A nanobody against a helical face of MMS19

A cysteine, set in a helix among alanines and leucines, marks the site considered here on MMS19, a nucleotide excision repair protein from fungi of the Cunninghamellaceae. The binder is a nanobody of 114 residues, numbered sequentially rather than by an antibody scheme. Every structure is a prediction, and every effect on binding is computed from those models rather than measured.

The target sequence, possibly a single domain of the protein: MATTEAPEVIADNVQSLIPALLKLLEPEEKNAMNVRIATLKCLAQFPSSVSRDVLLPYAVYVTKQLGRTLDDKKRLVRKEAVDCRGKWFTITA

The starting nanobody: QVQLQESGGGLVQAGGSLRLSCAASGSSSSFFIMGWYRQAPGKQREFVAISIVFPIIEAGSVKGRFTISRDNAKNTVYLQMNSLEPEDTAVYYCNVVVGIGSYWGQGTQVTVSA

Predicted starting complex, target first:
């Protein structure tokens, strides 16, 4: 149902969603630039959209894995990665 | 296990429109990462559009002619294709990512005649 997309339903799925999003960023996946950018924009919204308690167990892992994307060959992807990683740092600050 | 059911392909004249659908089902009740890819003969598979549910970020547009949308209640993603050109002729694939698994539909043929 359209109204069943409540934050708690999304929060209950972070265990599968966060690894899937990070996998989309892996160089071995060879995803298009637009896919990598969309993935980073999605991850960047988590700190303001999902409770800190839910995200805290993942924060160090996500920020560490995003470090790899700072070396992406496309400038626009690197810019999104810096922004996303910065937002995730607020979880542990 | 994820099952994908694609529909909406076919033969259309240049300038026409088609709407592709892909319904996902299986052991998961929520499918957050759904997208469209295409492959023309002799070419590599290329990205068309992706819908990521939470947060909702839709990316990809073929020169402003294609639009992705979704119906979360039905776990269905759509690709609205307008102003079709012969160069859009390809097999269009639905893709769903759940956890580390990536699942692909069998593809639906879109043929655009001049």
């Amino acid at each position: 149902m359209a109204t069943t997309e409540a934050p708690e339903v999304i929060a209950d799925n972070v265990q599968s969603l966060i690894p899937a999003l990070l996998k989309l960023l892996e160089p071995e996946e060879k995803n298009a630039m637009n896919v990598r950018i969309a993935t980073l924009k999605c991850l960047a919204q988590f700190p303001s959209s999902v409770s800190r308690d839910v995200l805290l167990p993942y924060a160090v892992y996500v920020t560490k894995q995003l470090g790899r994307t700072l070396d992406d060959k496309k400038r626009l992807v690197r810019k999104e990665a810096v922004d996303c990683r910065g937002k995730w740092f607020t979880i542990t600050a | 296990q994820v099952q994908l059911q694609e529909s909406g392909g076919g033969l259309v004249q240049a300038g026409g429109s088609l709407r592709l659908s892909c319904a996902a089902s299986g052991s998961s009740s929520s499918f957050f990462i759904m997208g469209w890819y295409r492959q023309a003969p002799g070419k590599q598979r290329e990205f068309v559009a992706i819908s990521i549910v939470f947060p909702i970020i839709e990316a990809g547009s073929v020169k402003g002619r294609f639009t992705i949308s979704r119906d979360n209640a039905k776990n269905t993603v759509y690709l609205q294709m307008n102003s079709l050109e012969p160069e859009d002729t390809a097999v269009y694939y639905c893709n769903v990512v759940v956890g580390i698994g990536s699942y692909w539909g069998q593809g639906t043929q879109v043929t655009v005649s001049a």

In the starting model, Phe32 and Ile33 of CDR1 lie against target Leu17 and its neighbours. Ile52, Pro55 and Ile57 of CDR2 surround target Cys42, and CDR3 reaches target Ala20 and Lys23. Each variant is made from the reference, the best design so far, and compared with it. All substitutions are in the nanobody.

The first variant changes isoleucine 33 to glycine and isoleucine 57 to leucine, and is a poorer predicted binder. In the reference, Ile33 covers target Leu17, Ala20, Leu21 and Leu24, while Ile57 meets target Ala38, Lys41 and Cys42. The variant has no reliable pose. Stripping a side chain from the leucine patch seems the harsher change, but neither is tested alone.

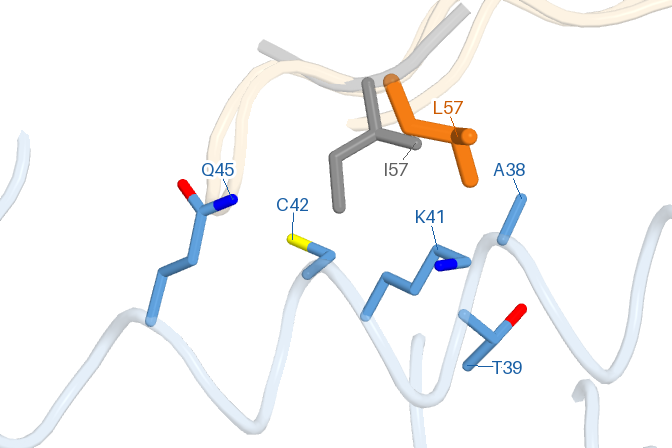
Isoleucine 57 to leucine, overlaid on the reference pose near target Ala38, Lys41 and Cys42, with the old side chain gray, the new one orange and target residues blue. These views use one predicted model apiece and draw its polar contacts as dashes; the discussion ignores those that don't recur across predictions.

Phenylalanine 32 to glutamate with phenylalanine 54 to isoleucine gives a far poorer predicted binder. The first ring rested on target Asn13 and Leu17, the second on target Ile10 and Ser49. With both gone, the nanobody cannot be placed with confidence.

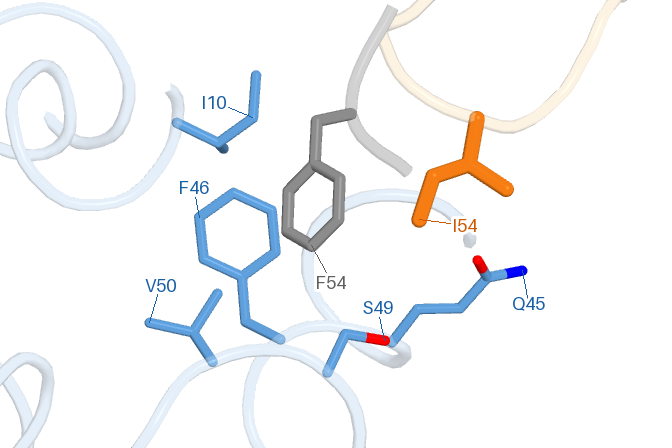
Phenylalanine 54 to isoleucine, overlaid on the reference pose near target Ile10 and Ser49.

Valine 53 to lysine with proline 55 to asparagine also makes a much poorer predicted binder, again of uncertain pose. Val53 had no consistent contact, but Pro55 lay against target Cys42, Gln45 and Phe46. Charged and polar groups may be costly to bury beside this largely nonpolar surface.

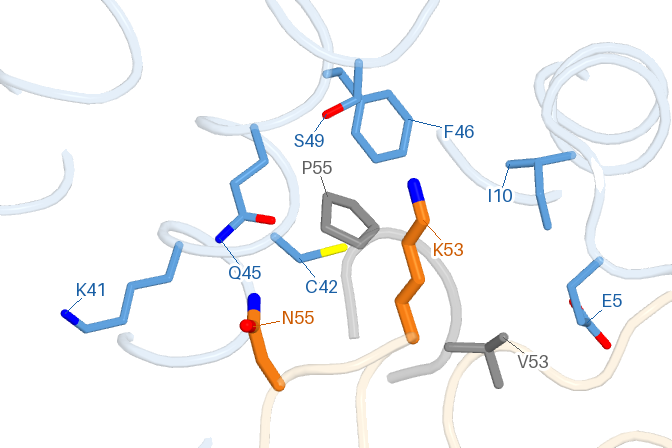
Valine 53 to lysine and proline 55 to asparagine, overlaid on the reference pose near target Ile10, Cys42 and Phe46.

Phenylalanine 32 to glutamate, made alone, yields a far poorer predicted binder. This substitution is therefore enough to leave the pose unresolved. A carboxylate against target Leu17 would presumably give up water without finding a compensating charge.

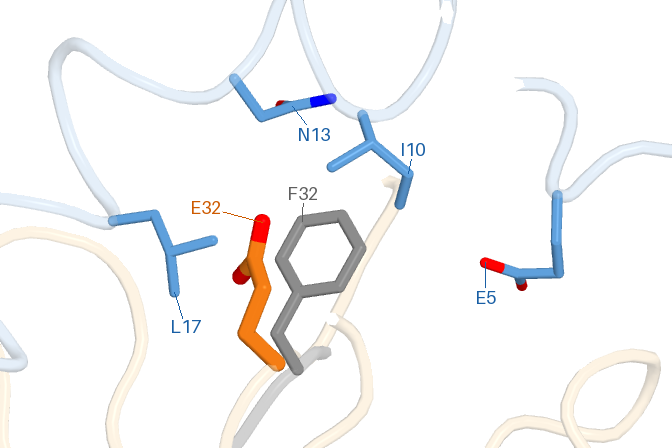
Phenylalanine 32 to glutamate, overlaid on the reference pose beside target Asn13 and Leu17.

With phenylalanine 32 to proline and valine 97 to arginine, the nanobody is a far better predicted binder, and this variant becomes the reference. Pro32 keeps the contacts with target Asn13 and Leu17, so an aromatic ring is not essential there. Val97 touched target Ala20, whereas Arg97 lies along target Leu24 and forms a salt bridge with target Glu29. Arginine suits such a border, having a hydrocarbon stem and a charged tip. Elsewhere, Ser30 gains a hydrogen bond to target Asn13, Val53 reaches target Val9, and Pro55 leaves the target. The two substitutions share the credit.

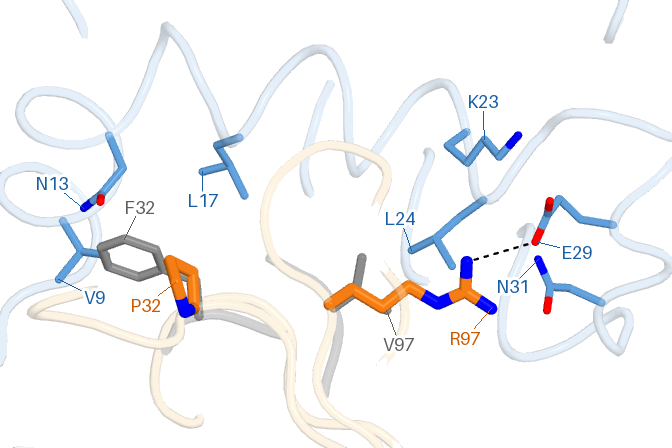
Phenylalanine 32 to proline and valine 97 to arginine, with target Asn13, Leu17, Leu24 and Glu29.

Glutamate 58 to tyrosine produces a poorer predicted binder. The glutamate had no stable contact, and the tyrosine only grazes target Asn34. The cost may be indirect, since Ile52 loses target Leu21 and Ala38, although Val53 and Phe54 gain contacts.

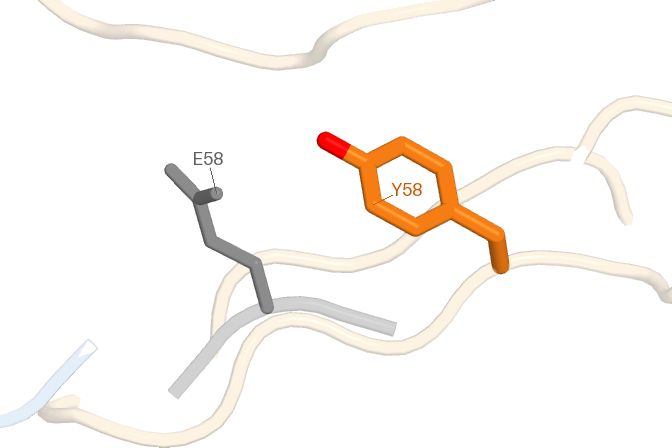
Glutamate 58 to tyrosine, with the reference overlaid on the new pose and no target residue near enough to draw.

A far poorer predicted binder results from serine 30 to asparagine with alanine 59 to leucine. Asn30 still touches target Asn13 but lacks the serine's hydrogen bond. Ala59 sat on target Asn34, while Leu59 meets target Ala38, which Ile52 loses as the pose shifts. Either the missing bond or the added bulk could be responsible.

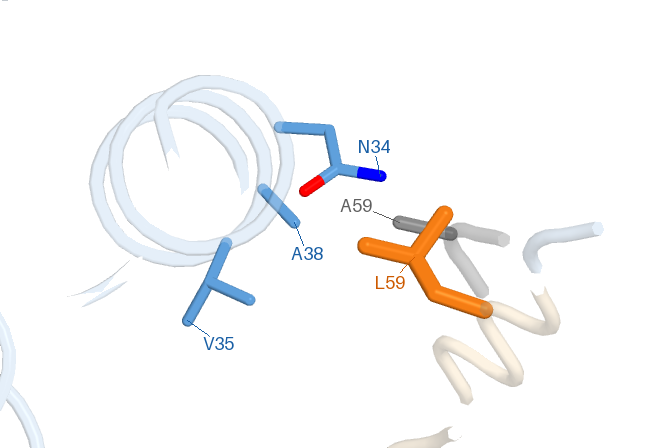
Alanine 59 to leucine, with target Asn34, Val35 and Ala38.

Phenylalanine 54 to serine gives a better predicted binder and is carried forward. The ring had come to rest on target Glu5 and Ala6, and the serine makes no lasting contact. Val53 now reaches target Leu17, and the backbone of Gly99 bonds to that of target Ser16, though some packing is lost elsewhere. Removing a bulky group at the rim may let its neighbours settle.

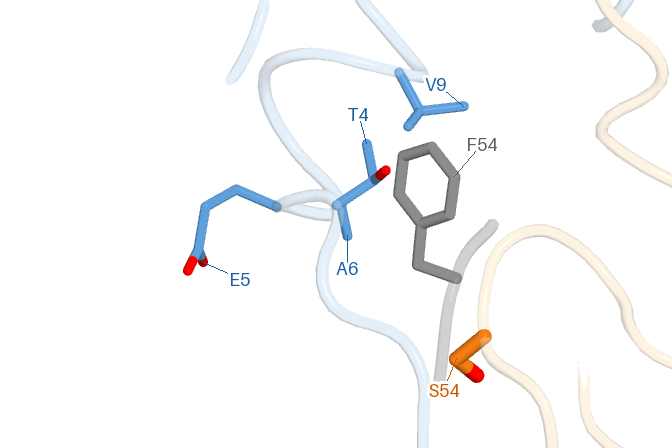
Phenylalanine 54 to serine, near target Glu5 and Ala6.

Combining valine 53 to isoleucine with isoleucine 100 to glutamine makes a far poorer predicted binder. Val53 fits among target Ala6, Val9, Leu17 and Cys42, and Ile53 trades Leu17 for Ile10. Position 100 only brushes target Pro19 and Lys23 with either residue. These small differences do not readily explain so large a loss.

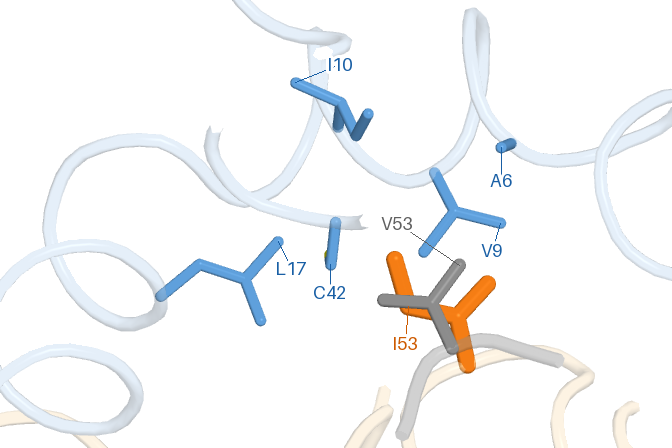
Valine 53 to isoleucine, among target Ala6, Val9, Ile10, Leu17 and Cys42.

When valine 53 to isoleucine accompanies glutamate 58 to tyrosine, the result is again a much poorer predicted binder. Ile53 now exchanges target Ala6 for Ile10. Tyr58 hydrogen bonds to target Asn34 through backbone, where Glu58 made only light contact. Tyrosine was already unfavorable alone, so the isoleucine's share is unclear.

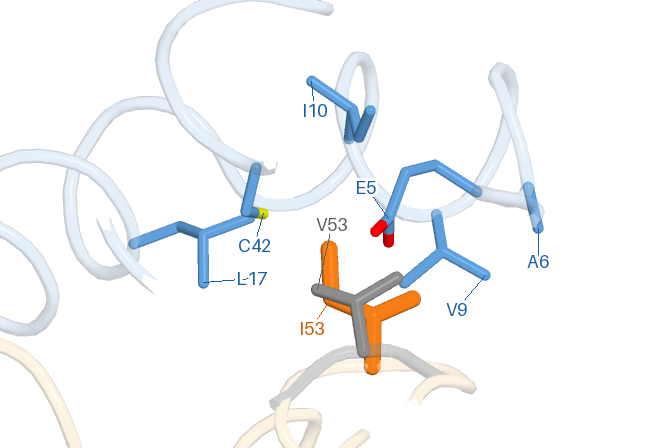
Valine 53 to isoleucine, with target Val9, Ile10, Leu17 and Cys42.

The variant with valine 53 to tyrosine and valine 98 to isoleucine is a far poorer predicted binder. Tyr53 touches target Val9 and Ile10 but gives up Ala6, Leu17 and Cys42, and Pro32 loses target Val9 and Asn13. Position 98 skims target Ser16 as before. The space at 53 seems sized for valine, although no variant changes it alone.

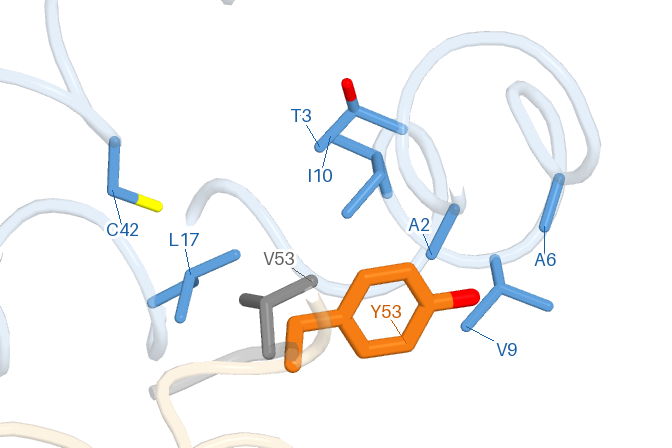
Valine 53 to tyrosine, with target Val9, Ile10, Leu17 and Cys42.

Serine 30 to arginine is by itself a change to a far poorer predicted binder. The arginine leans on target Asn13 without the hydrogen bond, and Ile50 loses target Val35. Asparagine also lost this bond, which suggests that the short hydroxyl side chain has the reach it requires.

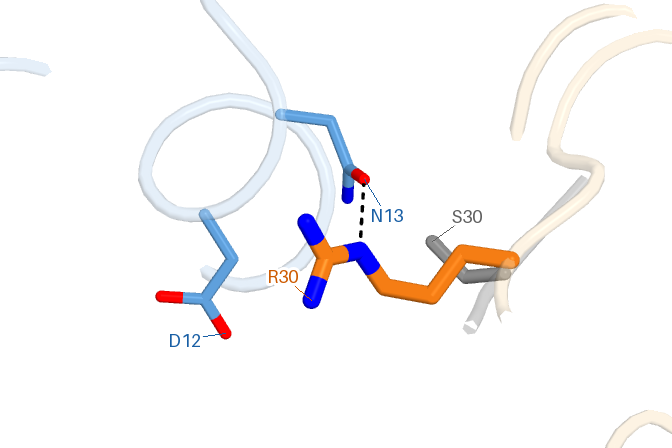
Serine 30 to arginine, beside target Asp12 and Asn13.

Proline 55 to valine with isoleucine 57 to threonine makes a better predicted binder, which takes over as the reference. Where Pro55 had no regular contact, Val55 packs against target Ala38, Lys41 and Cys42. Thr57 keeps the isoleucine's contacts with target Asn34 and Ala38, with a hydroxyl that may suit this more polar edge. Ile52 regains target Ala38, while Gly99 loses its backbone bonds. Covering the surface beside the cysteine plausibly helps, but the substitutions are not separated.

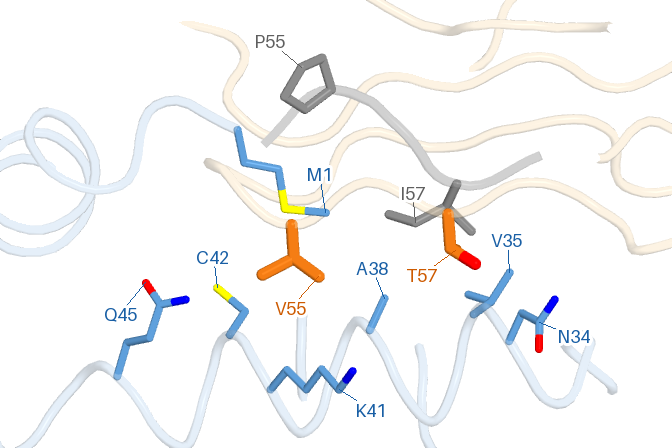
Proline 55 to valine and isoleucine 57 to threonine, with target Asn34, Ala38, Lys41 and Cys42.

Isoleucine 33 to phenylalanine with valine 55 to glutamine leaves a far poorer predicted binder. Ile33 spanned target Leu17, Leu21 and Leu24, but Phe33 holds only Leu24. Gln55 keeps the valine's partners while bringing an amide to them. A new hydrogen bond from Ser54 to target Gln45 evidently does not compensate.

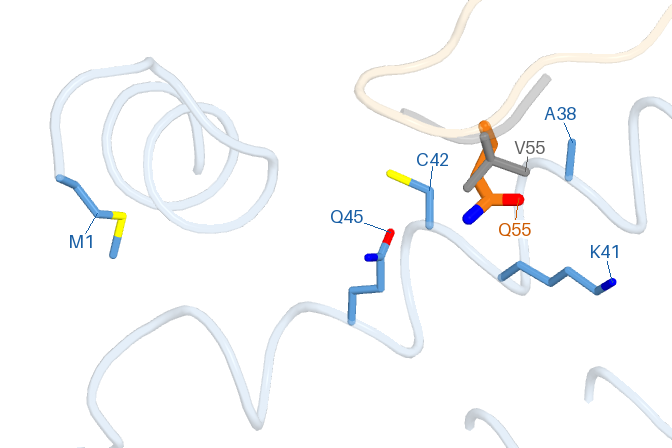
Valine 55 to glutamine, with target Ala38, Lys41, Cys42 and Gln45.

Changing isoleucine 52 to tyrosine and serine 54 to arginine gives a much poorer predicted binder, with no dependable pose. Ile52 sat against target Ala38, Thr39 and Cys42, where a tyrosine may lack room. Ser54 only grazed target Ala6 and Gln45, and arginine returns bulk to that rim.

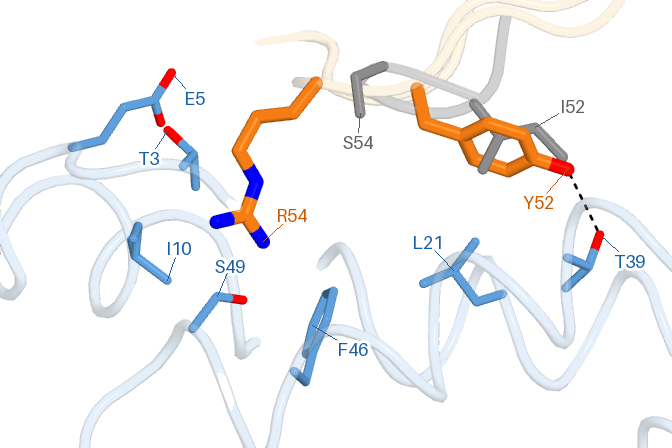
Isoleucine 52 to tyrosine and serine 54 to arginine, with target Glu5, Leu21, Thr39 and Phe46.

With isoleucine 33 to valine and glutamate 58 to glutamine, predicted binding is essentially unchanged, and the reference stays. Val33 reaches target Leu17, Leu21 and Leu24 more lightly than isoleucine does, perhaps offset by Pro32 regaining target Asn13 and Val53 reaching target Ile10. Gln58 retains the backbone hydrogen bond to target Asn34, which needs no side-chain charge.

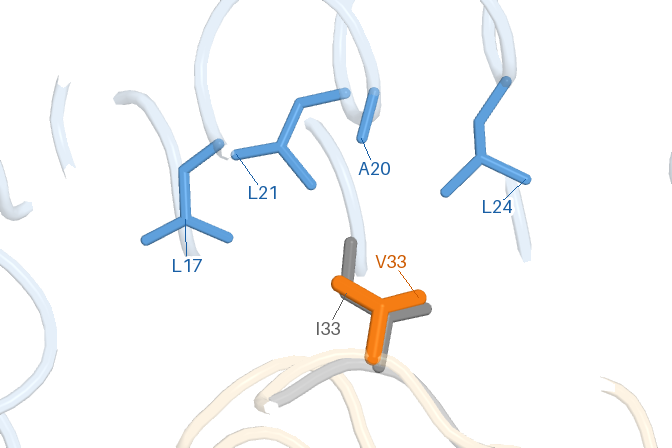
Isoleucine 33 to valine, facing target Leu17, Ala20, Leu21 and Leu24.

Isoleucine 33 to asparagine with valine 55 to isoleucine yields a far poorer predicted binder in a different pose. Asn33 leaves the leucines and just touches target Cys42, while Ile55 moves from the cysteine's helix to target Leu17, Ala20 and Leu21. The leucine patch appears to take another nonpolar partner once position 33 turns polar.

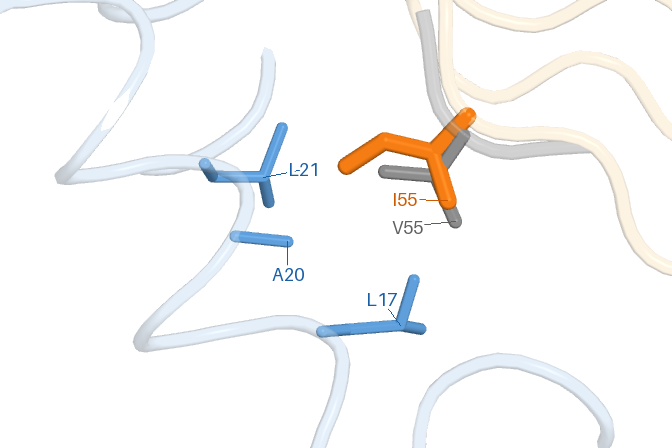
Valine 55 to isoleucine, with the reference overlaid on the new pose near target Leu17, Ala20 and Leu21.

The best design overall carries Pro32, Ser54, Val55, Thr57 and Arg97. It is a far better predicted binder than the starting nanobody, and its interface is modelled with confidence.

Its sequence: QVQLQESGGGLVQAGGSLRLSCAASGSSSSFPIMGWYRQAPGKQREFVAISIVSVITEAGSVKGRFTISRDNAKNTVYLQMNSLEPEDTAVYYCNVRVGIGSYWGQGTQVTVSA

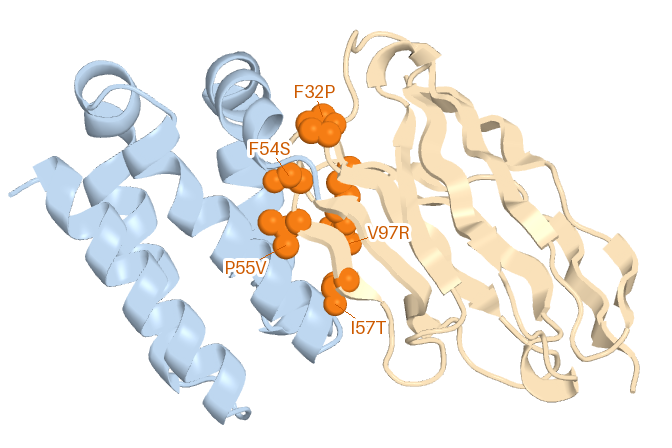
The final complex, with the target pale blue, the nanobody pale orange and the substituted side chains as orange spheres.

On this target, the predictions favor compact nonpolar side chains at the centre. Nanobody Ile52, Val53 and Val55 gather around target Cys42, Pro32 meets target Leu17, and isoleucine or valine at 33 covers the leucine patch. Framework Phe47 and neighbouring Ile50 add packing on target Val35. At the edges, the models favor Ser30 bonded to target Asn13, Arg97 paired with target Glu29, a small residue at 54, Thr57 beside target Asn34, and glutamate or glutamine at 58. They disfavor glutamate at 32, longer side chains at 30 and tyrosine at 58. On the weaker evidence of paired substitutions, they also disfavor aromatic rings at 33, 52 and 53, and polar side chains at 33, 53 and 55.